# Fitting a helical minibinder to a Bacillota cyclase

The binding site on this cyclase from Bacillota poses a problem of mixed chemistry. Aromatic and aliphatic side chains lie beside loops containing proline and glycine, with charged groups of both signs close by. A binder has to cover the nonpolar surface while leaving each polar group either a partner or access to water.

The target sequence is: MYRRLSYTLNVRDHAFPGAPTMRIEPFESMQKGDRLNTYNVTLFNHFGTHMDGPNHFNGQGRQLYELELSTFIFEKPLLVDIPKGRGELVEPEELMRFDEAIRAADLLLVRSGSSAMRASDNRAYSEEGPAISARAAELIVERYQNLKAVGMDWISLSSPLHLEDGIRAHQIMLGKTGAEPVLIIEDIDLSGLDPDTLETVFALPLFIEGIDSAPVTILAKIRD

The starting design, a minibinder of 87 residues, is: SNEDEAQELKFYIRAALYMLGRFAEGPDGSEEAQQLVARFESLFEAKDYEELAKVIKENENTKFMKRHKNVADTLKNMVRDLVEVLR

The predicted pose of the binder on its target:
Amino acid sequence: MYRRLSYTLNVRDHAFPGAPTMRIEPFESMQKGDRLNTYNVTLFNHFGTHMDGPNHFNGQGRQLYELELSTFIFEKPLLVDIPKGRGELVEPEELMRFDEAIRAADLLLVRSGSSAMRASDNRAYSEEGPAISARAAELIVERYQNLKAVGMDWISLSSPLHLEDGIRAHQIMLGKTGAEPVLIIEDIDLSGLDPDTLETVFALPLFIEGIDSAPVTILAKIRD
Amino acid sequence: SNEDEAQELKFYIRAALYMLGRFAEGPDGSEEAQQLVARFESLFEAKDYEELAKVIKENENTKFMKRHKNVADTLKNMVRDLVEVLR
């Protein structure tokens, strides 16, 4: 059985504070007498469910289209629950509780429980999100050599309430400090996903030459 | 490059300004705080980063900026760094 973990993009959702969102402009419209429906879609490449590539915080880092396709296929995904409230940071000690399992994983998905707020108060979701701390990012890149990516069910690796820490966390994760990059997948729908049924994850970004990061479609293969 | 660093800093400056604007409209805000943030935003939009750095410094000890010191200090540090990168 398969489940989509990426949210449907829409113009009503809030982005990370201060960032652009999305516009959709009809180009041709059958409702207006044209023969077909076509649209111009303008979106910020960090809007909605998206993947941060190495180039995002490292000018020497590769863009997503340059990476091998196997980078985006996760045969050993791990979902862990680490409940977090407004602006709270995931710290190394919390990851260490799952140390053995994370060491075996090629994808770590962190579920804070923020998905409920995304639906009930989308603006608060965008402004009050938790984060993975810079200290936790250091642990991730130094200890978990099998990880290709880390994903979370909140808006960004960074919290808008701890911006300086979030900048350092992005830099560490994406290889500016010299460590092998670990990709970041933000704004994922992890609601109701059973960790014990998760078999394989495909996180397939749009491959656009010239940009750092892209919207991503995420498919989970789930054992019934 | 300096251009890449500048764009990175501008992204986080926008985030900090957005959050201060939200705080200025919130329960701990005031008309004075809203005017201050609007002035920061205007200077940033005008690309007058040296004046923006100066005005932030002149107001860093106001009640509003001290109450929101985490975001306010981020703004101060990033604008200072942006001025340095563009020099």

All structures and outcomes here are computational predictions, not laboratory measurements.

The binder meets the target with helices 1 and 5. Each design below makes one or two substitutions in the running best, initially the starting design, and is compared with it. Substituted residues always belong to the binder.

## Helix 1 opposite the target's Pro17, Arg123 and Glu127

The first design changes alanine 15 to isoleucine and arginine 22 to isoleucine. Ala15 rests against the target's Phe16 and Leu163. Arg22 lies against the target's Arg123 and Glu127, close to the like charge of the former and in a salt bridge with the latter. Carrying both isoleucines, the binder is predicted to bind far worse than the running best. The model cannot place it on the target reliably, so its contacts are unknown. Crowding at position 15 and loss of charge at position 22 are both plausible causes.

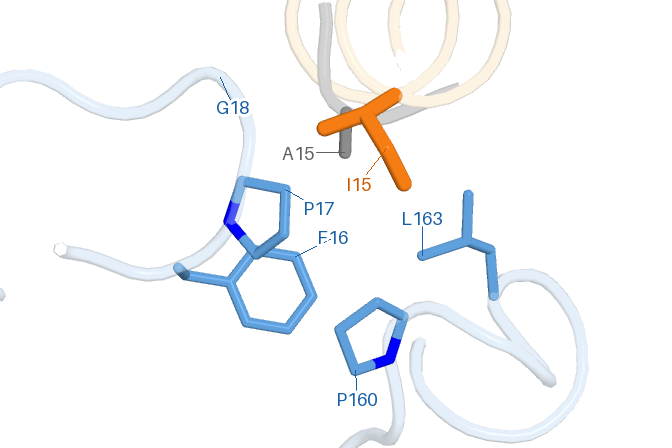
Alanine 15 to isoleucine, with the old side chain in gray, the new one in orange and the target's Phe16, Pro17, Gly18, Pro160 and Leu163 in blue. Here and below, any dashes link polar atoms that lie close in one sampled model; the description keeps to bonds found in a majority of the models.

Changing arginine 22 to glutamine alone puts a shorter, neutral amide in place of the salt bridge partner of the target's Glu127. Predicted binding strength for this variant is lower than for the running best. Gln22 only grazes the target's Arg123 and Glu127. Elsewhere, the binder's Glu8 and Tyr12 gain hydrogen bonds to the target's Gln171 and Ser158, respectively, but these apparently do not repay the loss. The salt bridge is probably worth more than the neighboring repulsion costs.

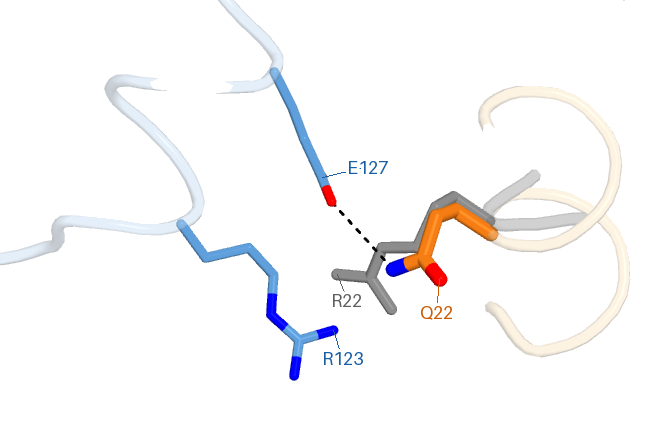
Arginine 22 to glutamine, beside the target's Arg123 and Glu127.

One helical turn away, the next design changes tyrosine 18 to leucine. Tyr18 lies against the target's Pro17, Gly18 and Glu127 and forms a hydrogen bond with the glutamate. By the model's reckoning, the leucine variant is a weaker binder than the running best. Leu18 retains only the contact with Pro17, and the binder's Phe11, Ala15 and Met19 each lose some packing. A flat ring tipped with a hydroxyl seems able to cover the loop and reach the charges beyond it, which leucine cannot do.

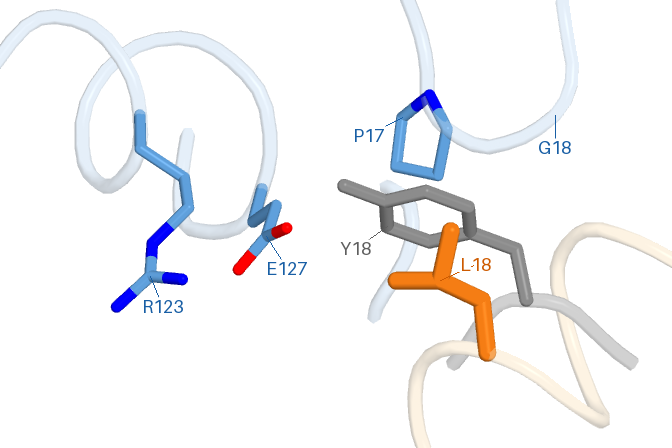
Tyrosine 18 to leucine, with the target's Pro17, Gly18, Arg123 and Glu127.

## The interface edges at binder positions 70 and 22

In helix 5, asparagine 70 to glutamine lengthens a side chain that just brushes the target's Leu161 and His162. Should this substitution be made, recognition of the target is expected to continue essentially unaltered. Gln70 forms a hydrogen bond to His162, but such a bond may simply replace one made to water. The running best keeps its asparagine.

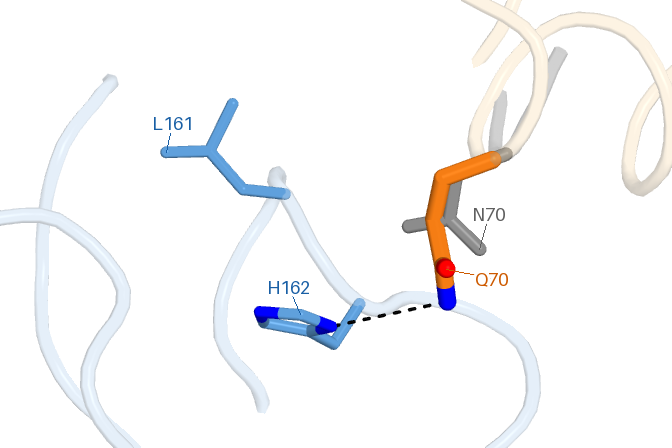
Asparagine 70 to glutamine, near the target's Leu161 and His162.

Asparagine 70 to lysine brings a positive charge to the same lightly engaged position. The predicted effect on binding is to leave it about as it is. Lys70 leans on the target's His162 and forms a hydrogen bond with it, while the binder's Met78 gains contact with the target's Leu163. Added contacts at this edge again seem to be worth little, and the lysine is not kept.

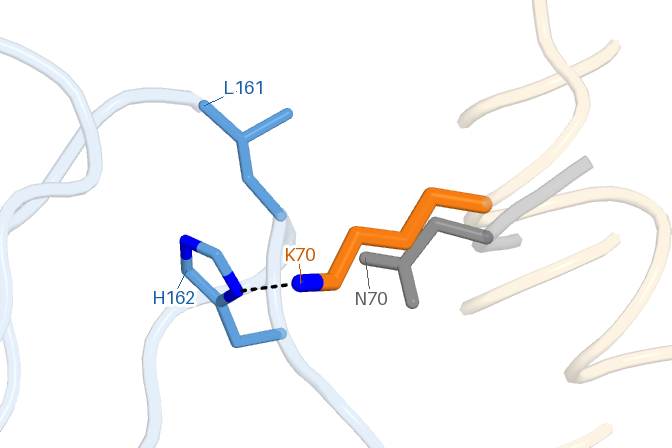
Asparagine 70 to lysine, near the target's Leu161 and His162.

Back in helix 1, arginine 22 to histidine offers the target's Arg123 and Glu127 a compact ring in place of a long cation. When histidine is introduced into the running best, modelled binding is weakened. His22 touches and forms hydrogen bonds with both residues, but the salt bridge is gone, and the binder's Tyr18 loses its hold on Glu127. Histidine is mostly uncharged at neutral pH, so it probably shares the shortcoming of glutamine.

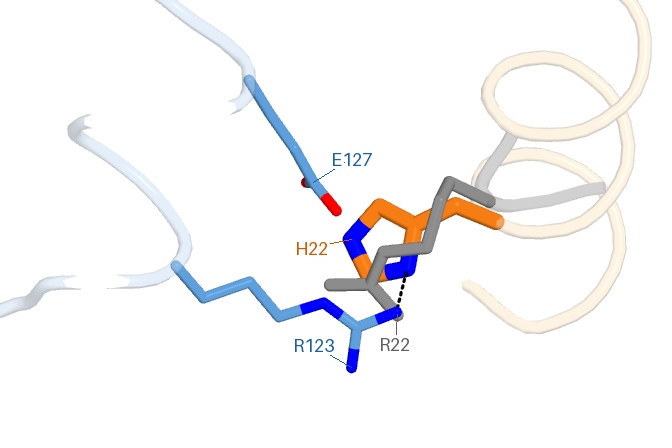
Arginine 22 to histidine, beside the target's Arg123 and Glu127.

Another design combines arginine 22 to glutamine with asparagine 70 to tryptophan, altering both the partner of the target's Glu127 and the light contact with its Leu161 and His162. Carrying this pair, the binder is predicted to bind worse than the running best. Gln22 forms a hydrogen bond to the target's Arg123 and Trp70 settles against Leu161, while the binder's Tyr18 and Met19 lose interactions with Glu127. The result resembles that of glutamine alone, suggesting that the indole does not make up for the missing salt bridge. The starting design remains the running best.

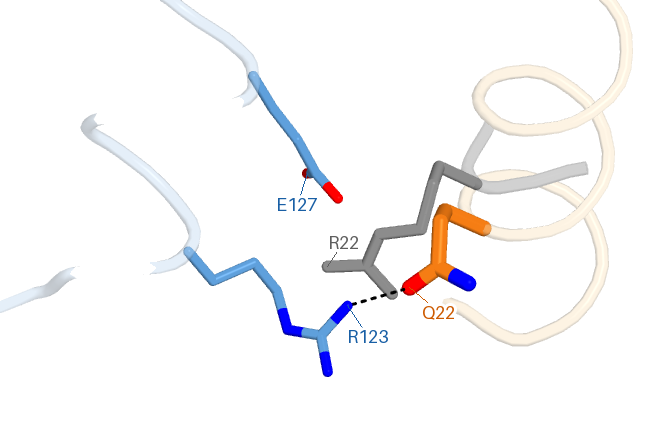
Arginine 22 to glutamine in the paired design, with the target's Arg123 and Glu127.

## Helix 1 along the target's Phe57 and Phe16

Near the amino terminus, a design changes aspartate 4 to glutamate and glutamate 8 to isoleucine. Asp4 scarcely reaches the target's Gly59, and Glu8 lies against its Phe57. Predicted binding strength for this variant is higher than for the running best. Glu4 forms a hydrogen bond to the Gly59 backbone and a salt bridge with the target's Lys176. Ile8 contacts the target's Phe57 and Ile167, and the binder's Tyr12 gains a hydrogen bond to the target's Ser158. Longer reach at position 4 and a better nonpolar match at position 8 may both contribute, although their shares cannot be separated. This design becomes the running best.

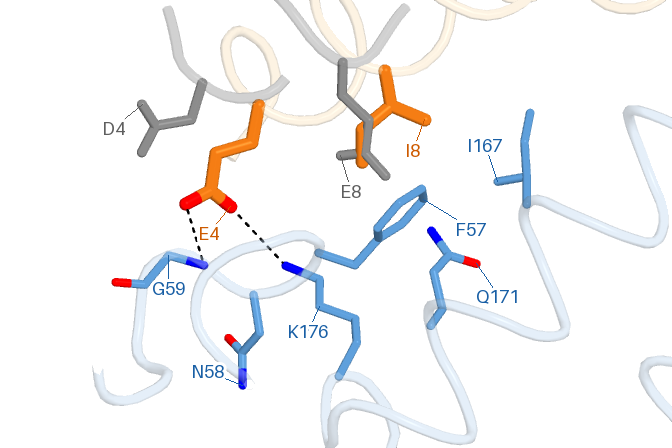
Glutamate 8 to isoleucine and aspartate 4 to glutamate, with target residues including Phe57, Gly59, Ile167 and Lys176.

The next design changes glutamate 4 to valine and arginine 14 to leucine. Glu4 engages the target's Gly59 and Lys176, and Arg14 rests on its Gly18. By the model's reckoning, this variant is a weaker binder than the running best. Val4 and Leu14 make only glancing contact with the respective glycines. Loss of the carboxylate's interactions is a reasonable explanation, but reduced packing at position 14 could also matter.

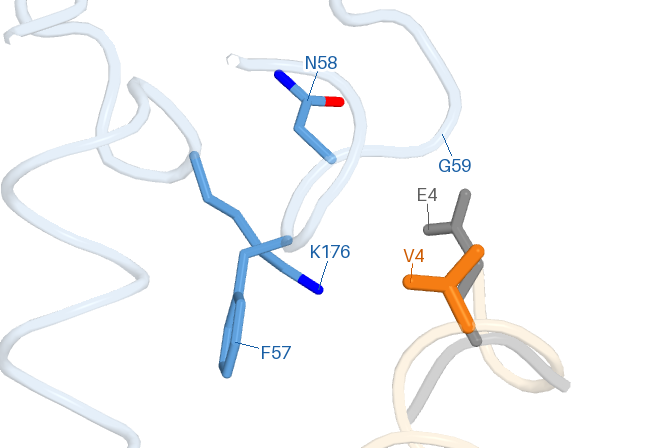
Glutamate 4 to valine, with the target's Phe57, Asn58, Gly59 and Lys176.

Alanine 15 to valine is then paired with tyrosine 18 to valine. In the running best, Ala15 touches the target's Pro17 and Leu163, while Tyr18 covers its Pro17, Gly18 and Glu127 and forms a hydrogen bond with its Arg123. Should both substitutions be made, recognition is expected to deteriorate sharply. Val15 adds contact with the target's Phe16, but Val18 hardly reaches the loop. Farther along, the binder's Glu4 loses its polar partners and Ile8 leaves the target's Phe57. Extra bulk at one position and a missing ring at the other may shift the helix, and valine also favors helices less than alanine does.

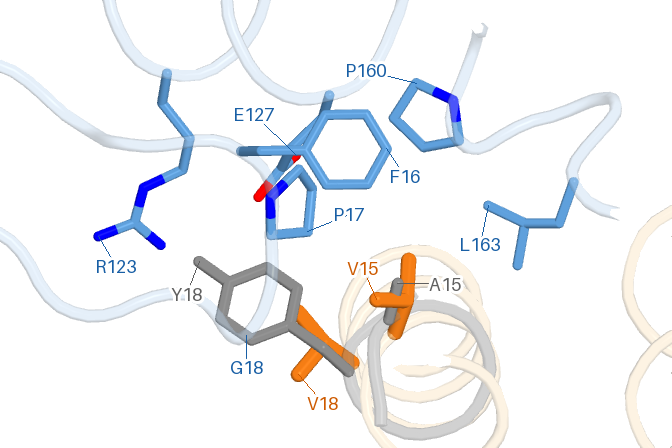
Alanine 15 to valine and tyrosine 18 to valine, with target residues including Phe16, Pro17, Gly18, Arg123 and Leu163.

## Helix 5 and its neighbors around the target's Leu163 and Glu164

Threonine 74 to alanine trims a side chain that contacts the target's Leu163 and Glu164. What this does to predicted binding is strengthen it greatly. Ala74 touches only Glu164, and the binder's Tyr12 gains a hydrogen bond to the target's His170. The smaller residue may let the surfaces seat more comfortably, and alanine's preference for helices may steady helix 5. Ala74 joins Glu4 and Ile8 in the running best.

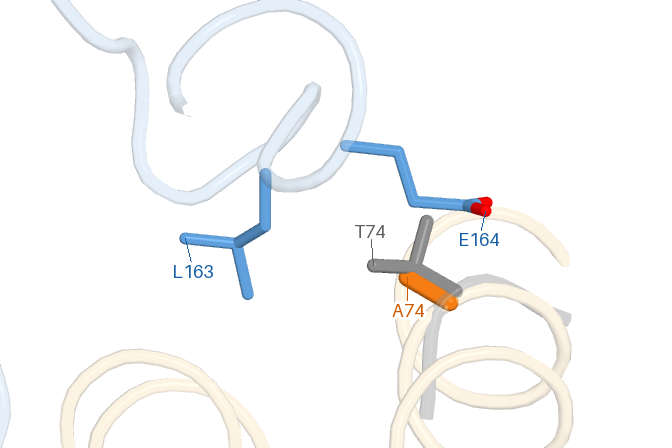
Threonine 74 to alanine, opposite the target's Leu163 and Glu164.

Alanine 74 to arginine replaces the methyl group resting on the target's Glu164 with a long, positively charged chain. When arginine is introduced into the running best, computed binding is greatly weakened. Arg74 keeps the contact and even forms a salt bridge with Glu164, so the contacts do not explain the result. One inference, consistent with alanine outperforming threonine, is that small size matters more here than complementary charge.

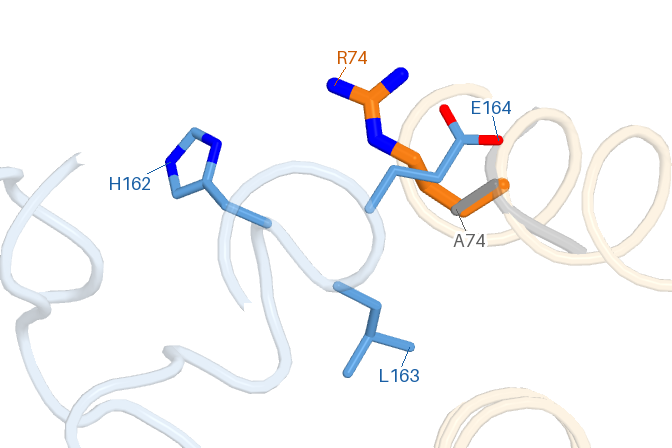
Alanine 74 to arginine, with the target's His162, Leu163 and Glu164.

A further design changes histidine 68 to phenylalanine and asparagine 70 to proline. His68 sits in a loop without any persistent target contact, and Asn70 skims the target's Leu161 and His162. Carrying these substitutions, the binder is predicted to bind much like the running best. Phe68 likewise finds no lasting partner and Pro70 just brushes Leu161, while the binder's Tyr18 loses its hydrogen bond to the target's Arg123. Both positions appear tolerant, probably because they are peripheral. Neither substitution is carried forward.

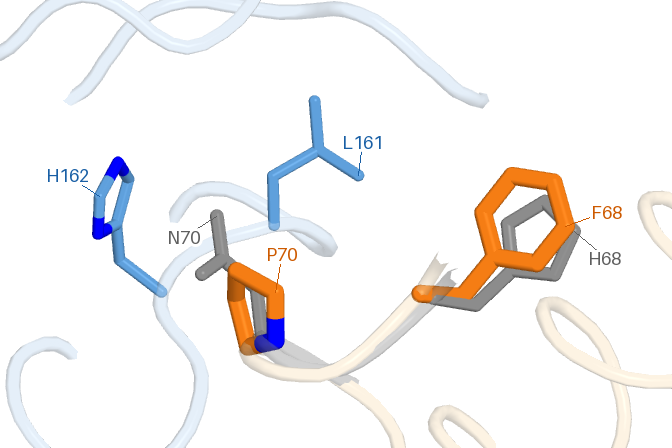
Asparagine 70 to proline and histidine 68 to phenylalanine, with the target's Leu161 and His162.

Phenylalanine 11 to leucine, in helix 1, is combined with methionine 78 to tryptophan, in helix 5. Phe11 nestles among the target's Phe16, Ala19 and Phe44, and Met78 touches its Leu163. Predicted binding strength for this variant is far lower than for the running best. Trp78 spreads over the target's Leu163, Glu164 and Ile167, but Leu11 makes no stable contact, and the binder's Glu4, Ile8 and Tyr12 all lose interactions. The vacated aromatic site, a bulky indole wedging the surfaces apart, or both could be responsible.

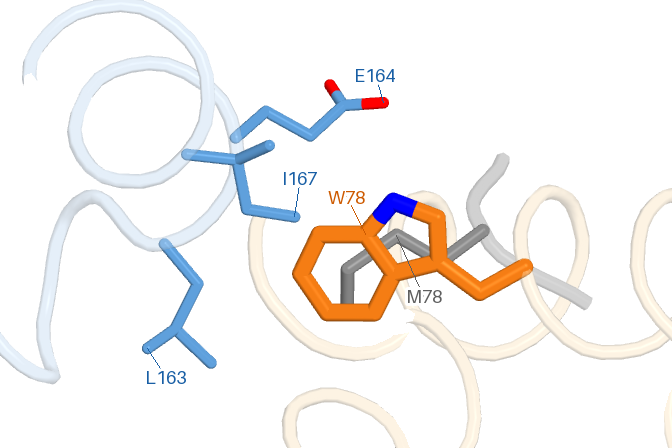
Methionine 78 to tryptophan, with the target's Leu163, Glu164 and Ile167.

Methionine 19 to tyrosine is paired with alanine 74 to histidine. Met19 lies against the target's Pro17, Glu127 and Pro160, and Ala74 against its Glu164. By the model's reckoning, this variant is a much weaker binder than the running best. Tyr19 adds contact with the target's Leu161 and a hydrogen bond to the Glu127 backbone. His74 forms a hydrogen bond to Glu164, while the binder's Asn77 loses its own, and its Ala15 and Arg22 lose some packing. Bulk at position 74 is again a plausible cause, although the tyrosine may share the responsibility.

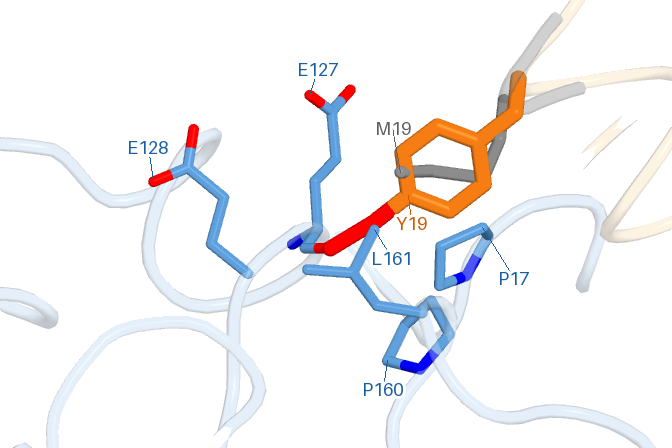
Methionine 19 to tyrosine, with the target's Pro17, Glu127, Glu128, Pro160 and Leu161.

## The whole interface

The best design overall carries aspartate 4 to glutamate, glutamate 8 to isoleucine and threonine 74 to alanine. It is predicted to bind far better than the starting design, and its interface is modelled with confidence.

Its sequence is: SNEEEAQILKFYIRAALYMLGRFAEGPDGSEEAQQLVARFESLFEAKDYEELAKVIKENENTKFMKRHKNVADALKNMVRDLVEVLR

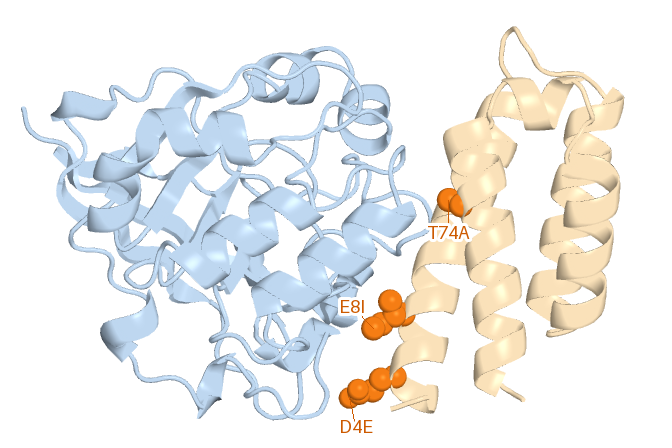
The final complex, with the target in pale blue, the binder in pale orange and the side chains that differ from the start as orange spheres.

The predictions favor a largely nonpolar face on binder helix 1. Ile8 and Tyr12 cover the target's Phe57 and Ile167, with the tyrosine also forming hydrogen bonds to the target's Ser158 and His170. An aromatic Phe11, a small Ala15, a broad Tyr18 and a flexible Met19 follow the target loop from Phe16 to Ala19. Of these, only Tyr18 is tested by a single substitution, so the other preferences are less certain. Long charged side chains flank this face, with Glu4 reaching the target's Lys176 and Arg22 its Glu127.

On helix 5, the predictions favor a small residue at position 74, with Asn77 and Met78 meeting the target's Glu164 and Leu163, respectively. Binder positions 68 and 70 allow variation but show no predicted gain. The changes to avoid are removing the charge at position 22, replacing the ring at position 18 with an aliphatic group and enlarging position 74, even to make a salt bridge. The paired substitutions also suggest caution about shortening positions 4, 11 and 14 or adding bulk at positions 15, 19 and 78.